The target is an Mth938-like domain-containing protein from Burkholderiales, possibly one domain of a longer chain. The site consists mostly of loops, bordered by helices and strands, and is rich in glutamate and arginine.

Target sequence: MKLHAERIEGTNAIARHGKDGVMVNGVQFTSSVVVPWTGLVTLWPVARFADLNTEHFAALAQHEPELILFGSGEKLRFPPASLLRTLIDRRIGFETMDTAAACRTYNVLLSEGRNVVAGLLFEH

Starting antibody Fv, heavy and light variable domains: VH: EVKLQESGPGLVAPSQSLSITCTVSGFSLTSKILNWVRQPPGKGLEWLGMISGDGYTSYNSALKSRLSISKDNSKSQVFLKMNSLQTDDTARYYCARAQRIDTSLAMLYWGQGTSVTVSS VL: DIELTQSPASLAVSLGQRATISCRASKSVTRSWGNTLFWYQQKPGQPPKLLIYLASNRASGVPDRFWGSGSGTDFTLNIHPVEEEDAATYYCQHRYASTYTFGAGTKLEIK

Modelled complex:
Amino acid sequence: MKLHAERIEGTNAIARHGKDGVMVNGVQFTSSVVVPWTGLVTLWPVARFADLNTEHFAALAQHEPELILFGSGEKLRFPPASLLRTLIDRRIGFETMDTAAACRTYNVLLSEGRNVVAGLLFEH
Amino acid sequence: EVKLQESGPGLVAPSQSLSITCTVSGFSLTSKILNWVRQPPGKGLEWLGMISGDGYTSYNSALKSRLSISKDNSKSQVFLKMNSLQTDDTARYYCARAQRIDTSLAMLYWGQGTSVTVSS
Amino acid sequence: DIELTQSPASLAVSLGQRATISCRASKSVTRSWGNTLFWYQQKPGQPPKLLIYLASNRASGVPDRFWGSGSGTDFTLNIHPVEEEDAATYYCQHRYASTYTFGAGTKLEIK
Repeated sequence: MKLHAERIEGTNAIARHGKDGVMVNGVQFTSSVVVPWTGLVTLWPVARFADLNTEHFAALAQHEPELILFGSGEKLRFPPASLLRTLIDRRIGFETMDTAAACRTYNVLLSEGRNVVAGLLFEH
Repeated sequence: EVKLQESGPGLVAPSQSLSITCTVSGFSLTSKILNWVRQPPGKGLEWLGMISGDGYTSYNSALKSRLSISKDNSKSQVFLKMNSLQTDDTARYYCARAQRIDTSLAMLYWGQGTSVTVSS
Repeated sequence: DIELTQSPASLAVSLGQRATISCRASKSVTRSWGNTLFWYQQKPGQPPKLLIYLASNRASGVPDRFWGSGSGTDFTLNIHPVEEEDAATYYCQHRYASTYTFGAGTKLEIK
């Protein structure tokens, strides 16, 4: 339906964020999500930091971002470098912070026109 | 080896529609952003729009109502359609692939372009 | 929207001399991660070729005689010494999100 195509031309600003999730484009997400600067906001099928694998991080590279922001949940936690192989091989910038900081940093970079993708972990 | 090649109709009448195909090789369309850029004879470059690996599109706001970009991943082809052609749409049309270089994206790979003349 | 104004529209330079090409942005293109301005070279009958990224970095294979400088709204591309193969049109470019904007171009001729 062409109405949806017009809706996706904007950028994906995070309107609200909290411990329970984020709101993007009028939609509330309560589980882990991938938020690209443009395009569809998708579920990130991981609910716990310990369950992160190389495929989860590789999925963040799908739109050829200039920078990936990883929100590691309520606390800052660094993934092992072995999980980042796809990103390292592609030389994609990668920054880790807690999820609240990632949302704020994402919005700043988005407002500057950066092609940024946020992988936001929510553990419930 | 990354290659991009445009093909189009050459000559098109005013008020008709333009269709141009970009055929790619050496990479998968599911993982890369493809851009369309045109250049009128003797003039500068004008960005028209893009399609992402997921199929998400973005267009030059001045031309948006007349443009459509689509692709067929299995055929390695990206398509540009432009409606309601006028003579000032005469240009060489390029496809170009965005590539990350250091901390930024730039159009590193370009096709040779295909010439389109809009004339009665 | 950001507009890019290039000057001069054309210039003729003798072999071995210096060419200086200017690009002025209507608003600052300096960002927290760098100066988001790029230079492309286009020789007659060829597609554009990336020359300089993020204002001052040479793309792979670009000779040292090309260099870019500037920040904010004012940028330059310098070519020294100018060689025969440098006859081309040079474009500055800015990108904001998925949108690309090009300057009108500067034609360099060898006299």

Residues are numbered sequentially along each chain, not by an antibody convention. Antibody residues are marked heavy or light, and unmarked ones belong to the target. All structures and binding outcomes here are computed predictions, with no assay behind them. Each mutant is built from, and compared with, the best design so far, called the template.

We begin with heavy p.Gly53Pro and p.Thr103Gln. The glycine, in CDR-H2, has no steady contact, while the threonine, in CDR-H3, hydrogen-bonds through its backbone to Arg114. Predicted binding is stronger, and this mutant becomes the template. The glutamine keeps the backbone bond, and the proline packs against His63, though heavy Lys32 and Leu105 lose some packing. Proline may also stiffen its loop, but neither mutation is tested alone.

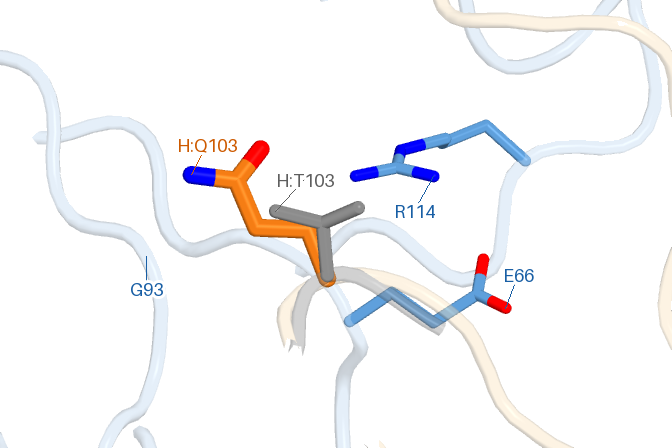
Heavy p.Thr103Gln beside Glu66, Gly93 and Arg114, with the old side chain gray, the new one orange and target residues blue. Throughout, dashed lines are the polar contacts of just the one model drawn; some don't hold up in repeat predictions, and the text doesn't count them.

Next come heavy p.Ser31Asn and p.Arg100Asn. The serine only grazes Glu64 and Arg90. The arginine forms a salt bridge with Glu64, bonds to the Pro65 and Arg90 backbones and packs against Ile92, but lies near Arg90's positive charge. Predicted binding is far weaker, with no reliable pose. The lost arginine contacts may go uncompensated in this combination.

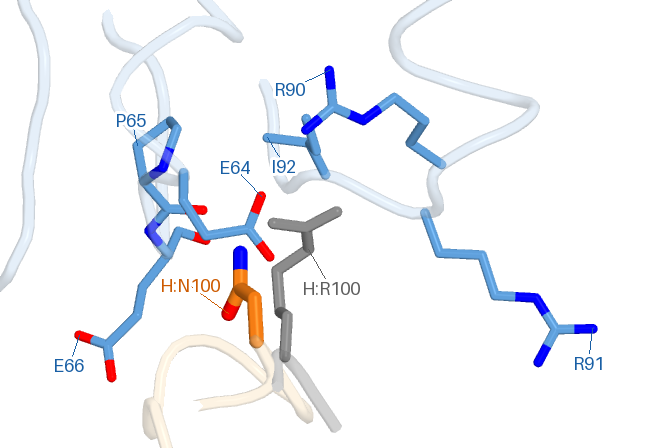
Heavy p.Arg100Asn, overlaid on the template pose, near Glu64, Pro65 and Arg90.

Heavy p.Asp102Ile is paired with light p.Tyr96Trp. The aspartate hardly reaches Arg91, whereas the tyrosine lies against Ile8 and Ser111 to Gly113 and bonds to the Ser111 backbone. The result is much weaker predicted binding and an uncertain placement. Tryptophan might be too bulky here, or the lost negative charge might matter.

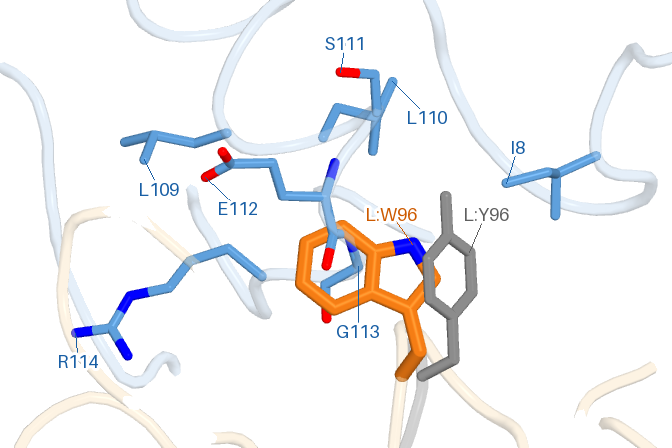
Light p.Tyr96Trp, overlaid on the template pose, near Ile8 and Ser111 to Gly113.

Light p.Tyr96Met and p.Ser98Met replace that same tyrosine and a serine that hydrogen-bonds to Trp37. Predicted binding weakens sharply, and no dependable complex emerges. Two long, nonpolar side chains may fit this stretch of CDR-L3 poorly.

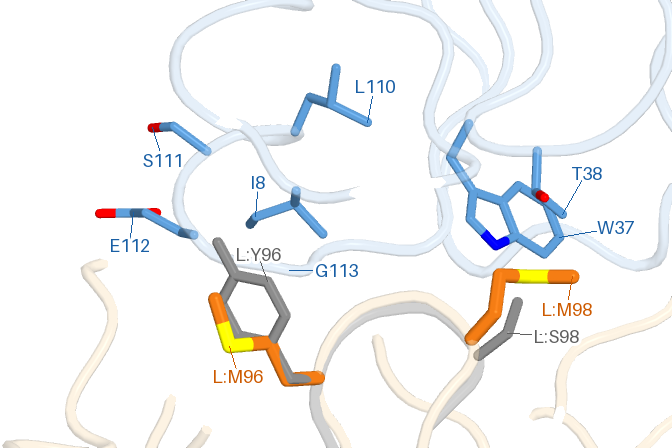
Light p.Tyr96Met and p.Ser98Met, overlaid on the template pose, near Trp37 and Ser111.

Heavy p.Tyr56Ile, replacing a ring that rests on Thr38 and Gly39, is combined with heavy p.Arg100Asn, which again removes the arginine bridging to Glu64. Predicted binding strengthens, giving a new template. The isoleucine packs against Gly39 and His63, while the asparagine bonds to the Pro65 backbone and leans on Arg91. Heavy Ser31, Ile33 and Ser52 gain hydrogen bonds to Arg90, Glu64 and His63, respectively. Relieving repulsion with Arg90 may help, but this asparagine also appeared in a much weaker mutant, so its partner mutation evidently matters.

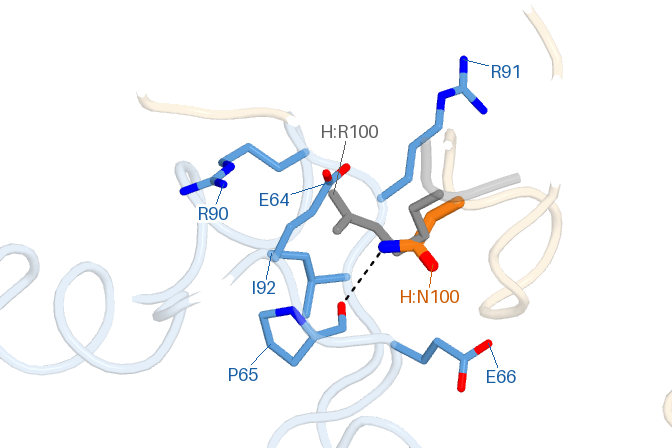
Heavy p.Arg100Asn beside Glu64, Pro65, Arg90 and Arg91.

Heavy p.Ala98His and light p.Ala97Leu change two alanines. The first brushes Glu64, and the second shares a backbone-to-backbone hydrogen bond with Gly113. Predicted binding is essentially unchanged, so the template stays. The histidine remains peripheral, and the leucine keeps the bond while packing against Trp37 and Gly113. Heavy Ser52 and Asp54 lose contacts with His63, perhaps cancelling that gain.

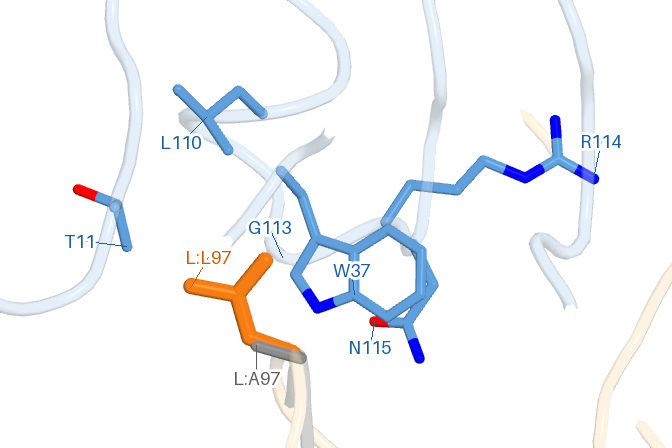
Light p.Ala97Leu beside Trp37, Gly113 and Asn115.

The next mutant carries heavy p.Ser104Met with light p.Arg31Asn and p.Ser98Val. Both serines are now marginal, the heavy one near Glu66 and the light one near Trp37 and Asn115. The arginine packs against Glu112 and bonds to its backbone. Predicted binding is far weaker, without a convincing pose. Losing a long, positive side chain beside a glutamate is one plausible cause.

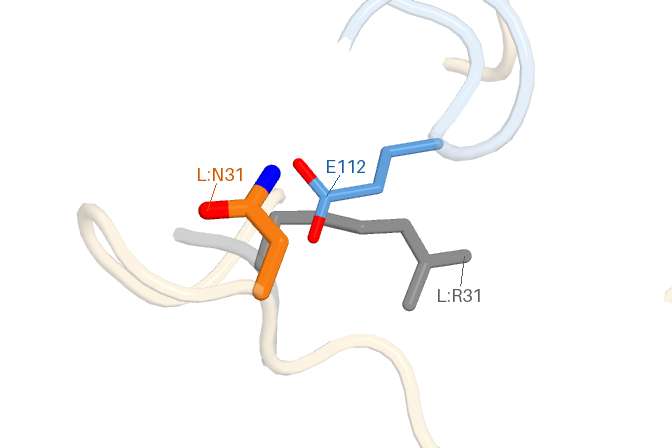
Light p.Arg31Asn, overlaid on the template pose, near Glu112.

Heavy p.Lys32Thr and p.Ile33Val both alter contacts with Glu64: the lysine's salt bridge, and the isoleucine's packing and backbone bond. Much weaker binding is predicted, and the antibody finds no settled position. Valine is a modest change, so suspicion falls on the lost charge pair.

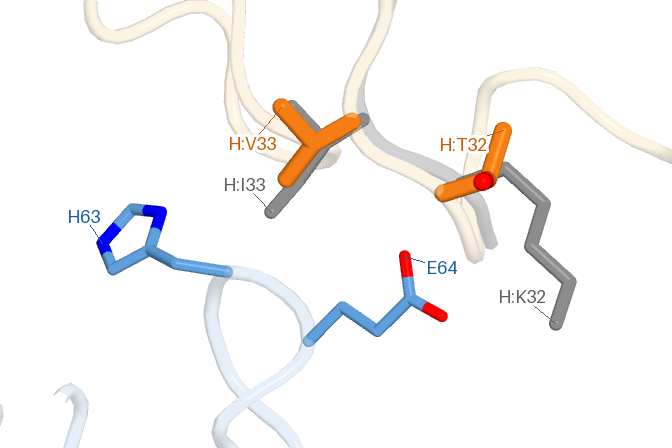
Heavy p.Lys32Thr and p.Ile33Val, overlaid on the template pose, near His63 and Glu64.

Heavy p.Ser31Tyr and p.Asn100Lys replace the serine whose backbone bonds to Arg90 and the asparagine touching Pro65 and Arg91. Predicted binding falls steeply, leaving the pose in doubt. The tyrosine may crowd this corner. Lysine also brings positive charge toward two target arginines, although earlier templates tolerated that charge.

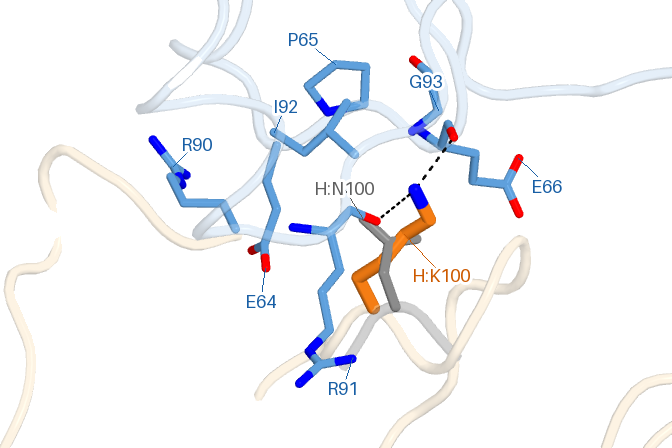
Heavy p.Asn100Lys beside Pro65, Arg90 and Arg91.

Now heavy p.Ser31Asn and p.Ser104Thr join light p.Tyr96Ser. The first serine bonds to Arg90, the second skims Glu66, and the tyrosine covers Ser111 to Gly113. Predicted binding is stronger, and all three mutations enter the template. Heavy Asn31 keeps the backbone bond and adds packing against Arg90, while heavy Thr104 and light Ser96 make little contact.

Elsewhere, heavy Gln103 gains a backbone bond with Arg91 and heavy Leu105 packs against Glu64. Heavy Ser52 and Pro53 lose contacts, and heavy Lys32 nears Arg90's like charge. The tyrosine is therefore dispensable here, and removing its bulk may let the heavy loops settle differently, though the credit cannot be divided.

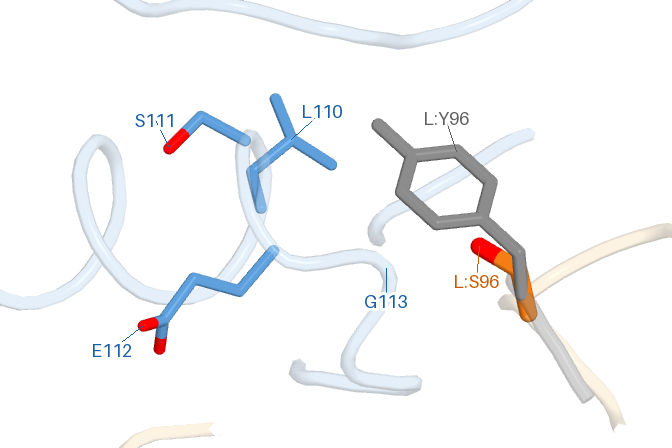
Light p.Tyr96Ser beside Ser111, Glu112 and Gly113.

Heavy p.Ile33Glu accompanies light p.Ser32Arg and p.Arg95Tyr. The isoleucine packs against Glu64, the serine bonds to Glu112, and the arginine forms a salt bridge with Glu66 and a hydrogen bond with Asn115. Predicted binding is far weaker, with no trustworthy arrangement. Placing an acid beside Glu64 while removing Glu66's charge partner probably suits this acidic patch badly.

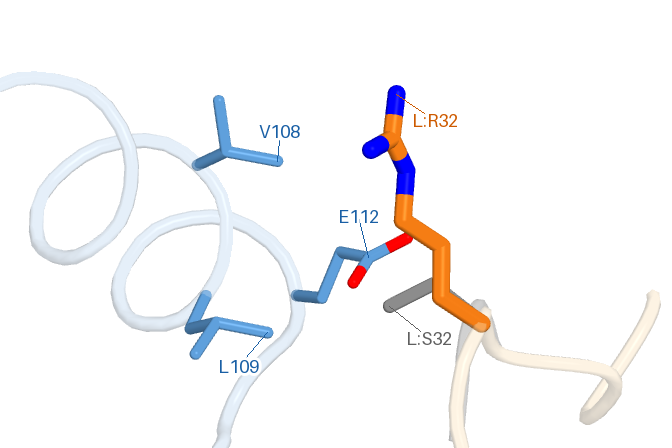
Light p.Ser32Arg, overlaid on the template pose, near Leu109 and Glu112.

Another mutant combines heavy p.Ile56Phe and p.Leu105Asp with light p.Ser32Ala. The isoleucine rests on Gly39, and the serine bonds to Glu112. The leucine packs against Glu64, Glu66 and Asn115, its backbone bonding to Glu66. Predicted binding is greatly weakened, and the pose is unresolved. Aspartate would likely be repelled by both glutamates, and alanine cannot supply the serine's hydroxyl.

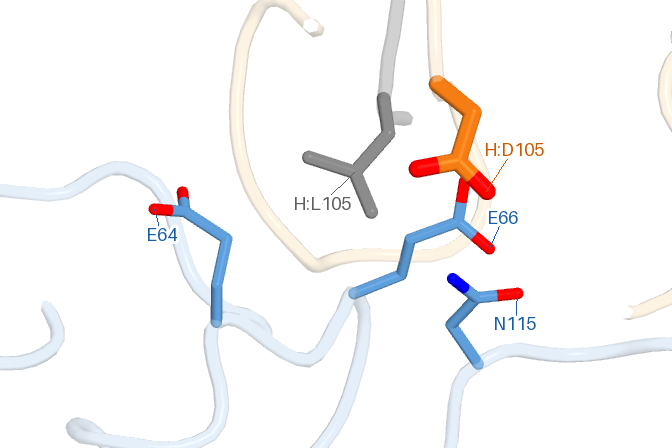
Heavy p.Leu105Asp, overlaid on the template pose, near Glu64, Glu66 and Asn115.

Heavy p.Asn100Ile and light p.Ala97Gly replace the asparagine bonded to the Pro65 backbone and the alanine that packs against and bonds to Gly113. Again, predicted binding is much weaker and no clear pose forms. Isoleucine has no side-chain hydrogen-bond donor, and glycine may loosen CDR-L3.

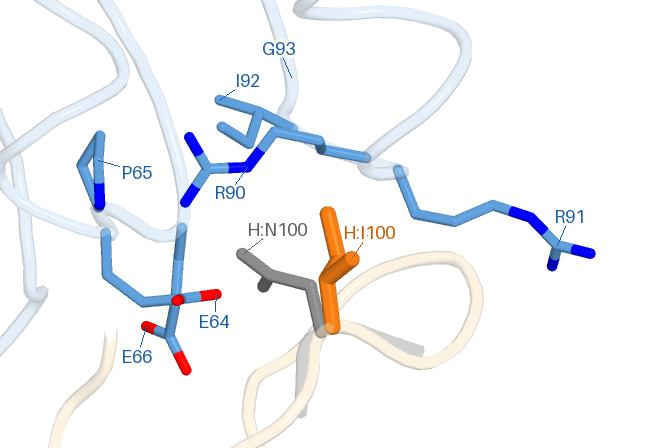
Heavy p.Asn100Ile, overlaid on the template pose, near Pro65, Arg90 and Arg91.

Heavy p.Asp102Lys and light p.Trp33Glu change the aspartate at the edge of Arg91 and a tryptophan spanning Leu109 and Glu112 to Arg114. The mutant has far weaker predicted binding and cannot be placed reliably. A broad packing surface disappears, and each new charge could face a like one, Arg91 or Glu112.

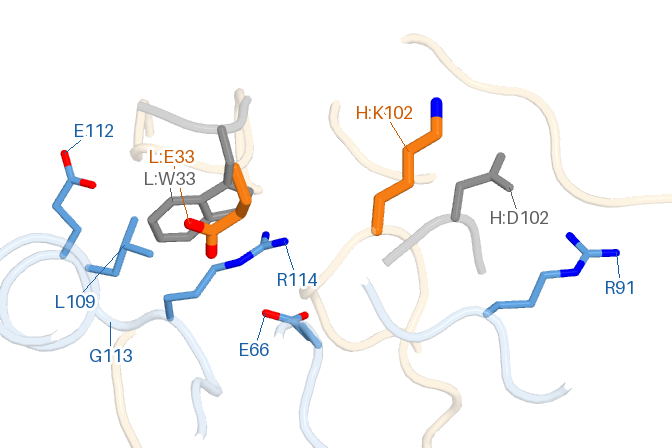
Heavy p.Asp102Lys and light p.Trp33Glu, overlaid on the template pose, near Arg91, Leu109 and Glu112.

Heavy p.Lys32Tyr and p.Thr104Val come with light p.Ala97Tyr. The lysine pairs with Glu64 near Arg90, the threonine scarcely meets Glu66, and the alanine holds Gly113. Predicted binding drops a long way, with no credible complex. Both mutants lacking this lysine fare alike, suggesting that its salt bridge matters, although neither isolates it.

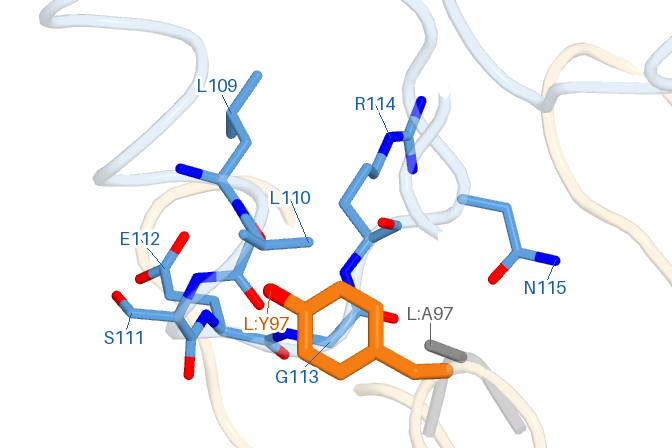
Light p.Ala97Tyr, overlaid on the template pose, near Gly113, Arg114 and Asn115.

Heavy p.Asn31Ser, p.Ile33Gly and p.Gln103His are tried together. The asparagine contacts Arg90, and the isoleucine packs against Glu64. The glutamine lies on Gly93, with backbone bonds to Arg91 and Arg114. Predicted binding is weaker, so the template stands. The histidine keeps those partners and adds a bond to Gly93, while heavy Gly33 and Thr104 bond to Glu64 and Glu66, respectively. However, the serine barely reaches Arg90, and both heavy Gly33 and Leu105 lack the template's packing against Glu64. The new hydrogen bonds apparently do not repay the lost packing.

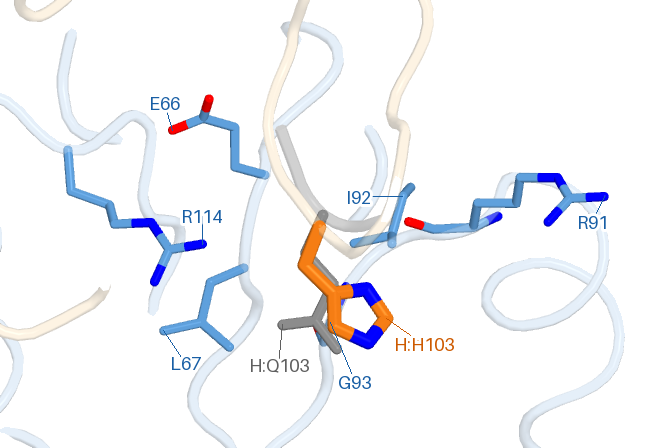
Heavy p.Gln103His beside Arg91, Gly93 and Arg114.

The best design overall carries heavy p.Ser31Asn, p.Gly53Pro, p.Tyr56Ile, p.Arg100Asn, p.Thr103Gln and p.Ser104Thr, plus light p.Tyr96Ser. Its predicted binding is far stronger than the starting antibody's, and its interface is modelled with confidence.

Final sequence: VH: EVKLQESGPGLVAPSQSLSITCTVSGFSLTNKILNWVRQPPGKGLEWLGMISPDGITSYNSALKSRLSISKDNSKSQVFLKMNSLQTDDTARYYCARAQNIDQTLAMLYWGQGTSVTVSS VL: DIELTQSPASLAVSLGQRATISCRASKSVTRSWGNTLFWYQQKPGQPPKLLIYLASNRASGVPDRFWGSGSGTDFTLNIHPVEEEDAATYYCQHRSASTYTFGAGTKLEIK

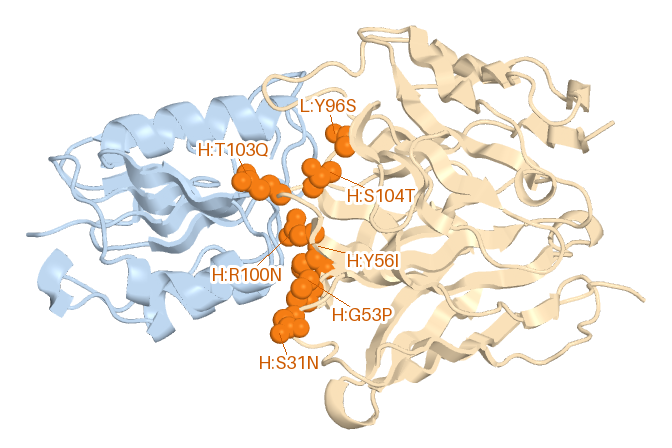
The final complex, with the target pale blue, the antibody pale orange and side chains that differ from the start as orange spheres.

For this target, the predictions favor positive partners for the central glutamates: heavy Lys32 for Glu64 and light Arg95 for Glu66, with nonpolar heavy Ile33 and Leu105 packed alongside. Around Arg90 and Arg91, they favor neutral amides at heavy positions 31, 100 and 103, which bond largely through or to backbone. Heavy Asp54 bonds to His63, and heavy Ile56 covers Gly39. From Leu109 to Arg114, the preferred set is light Arg31, the hydroxyl of light Ser32, the broad ring of light Trp33 and the backbone of light Ala97, with a small serine sufficing at light position 96.

The predictions argue against putting acids beside the target's glutamates, removing either salt bridge, or giving up the packing around Glu64. Because every mutant changes several residues, these preferences are inferences, and any substitution needs checking in the template that will carry it.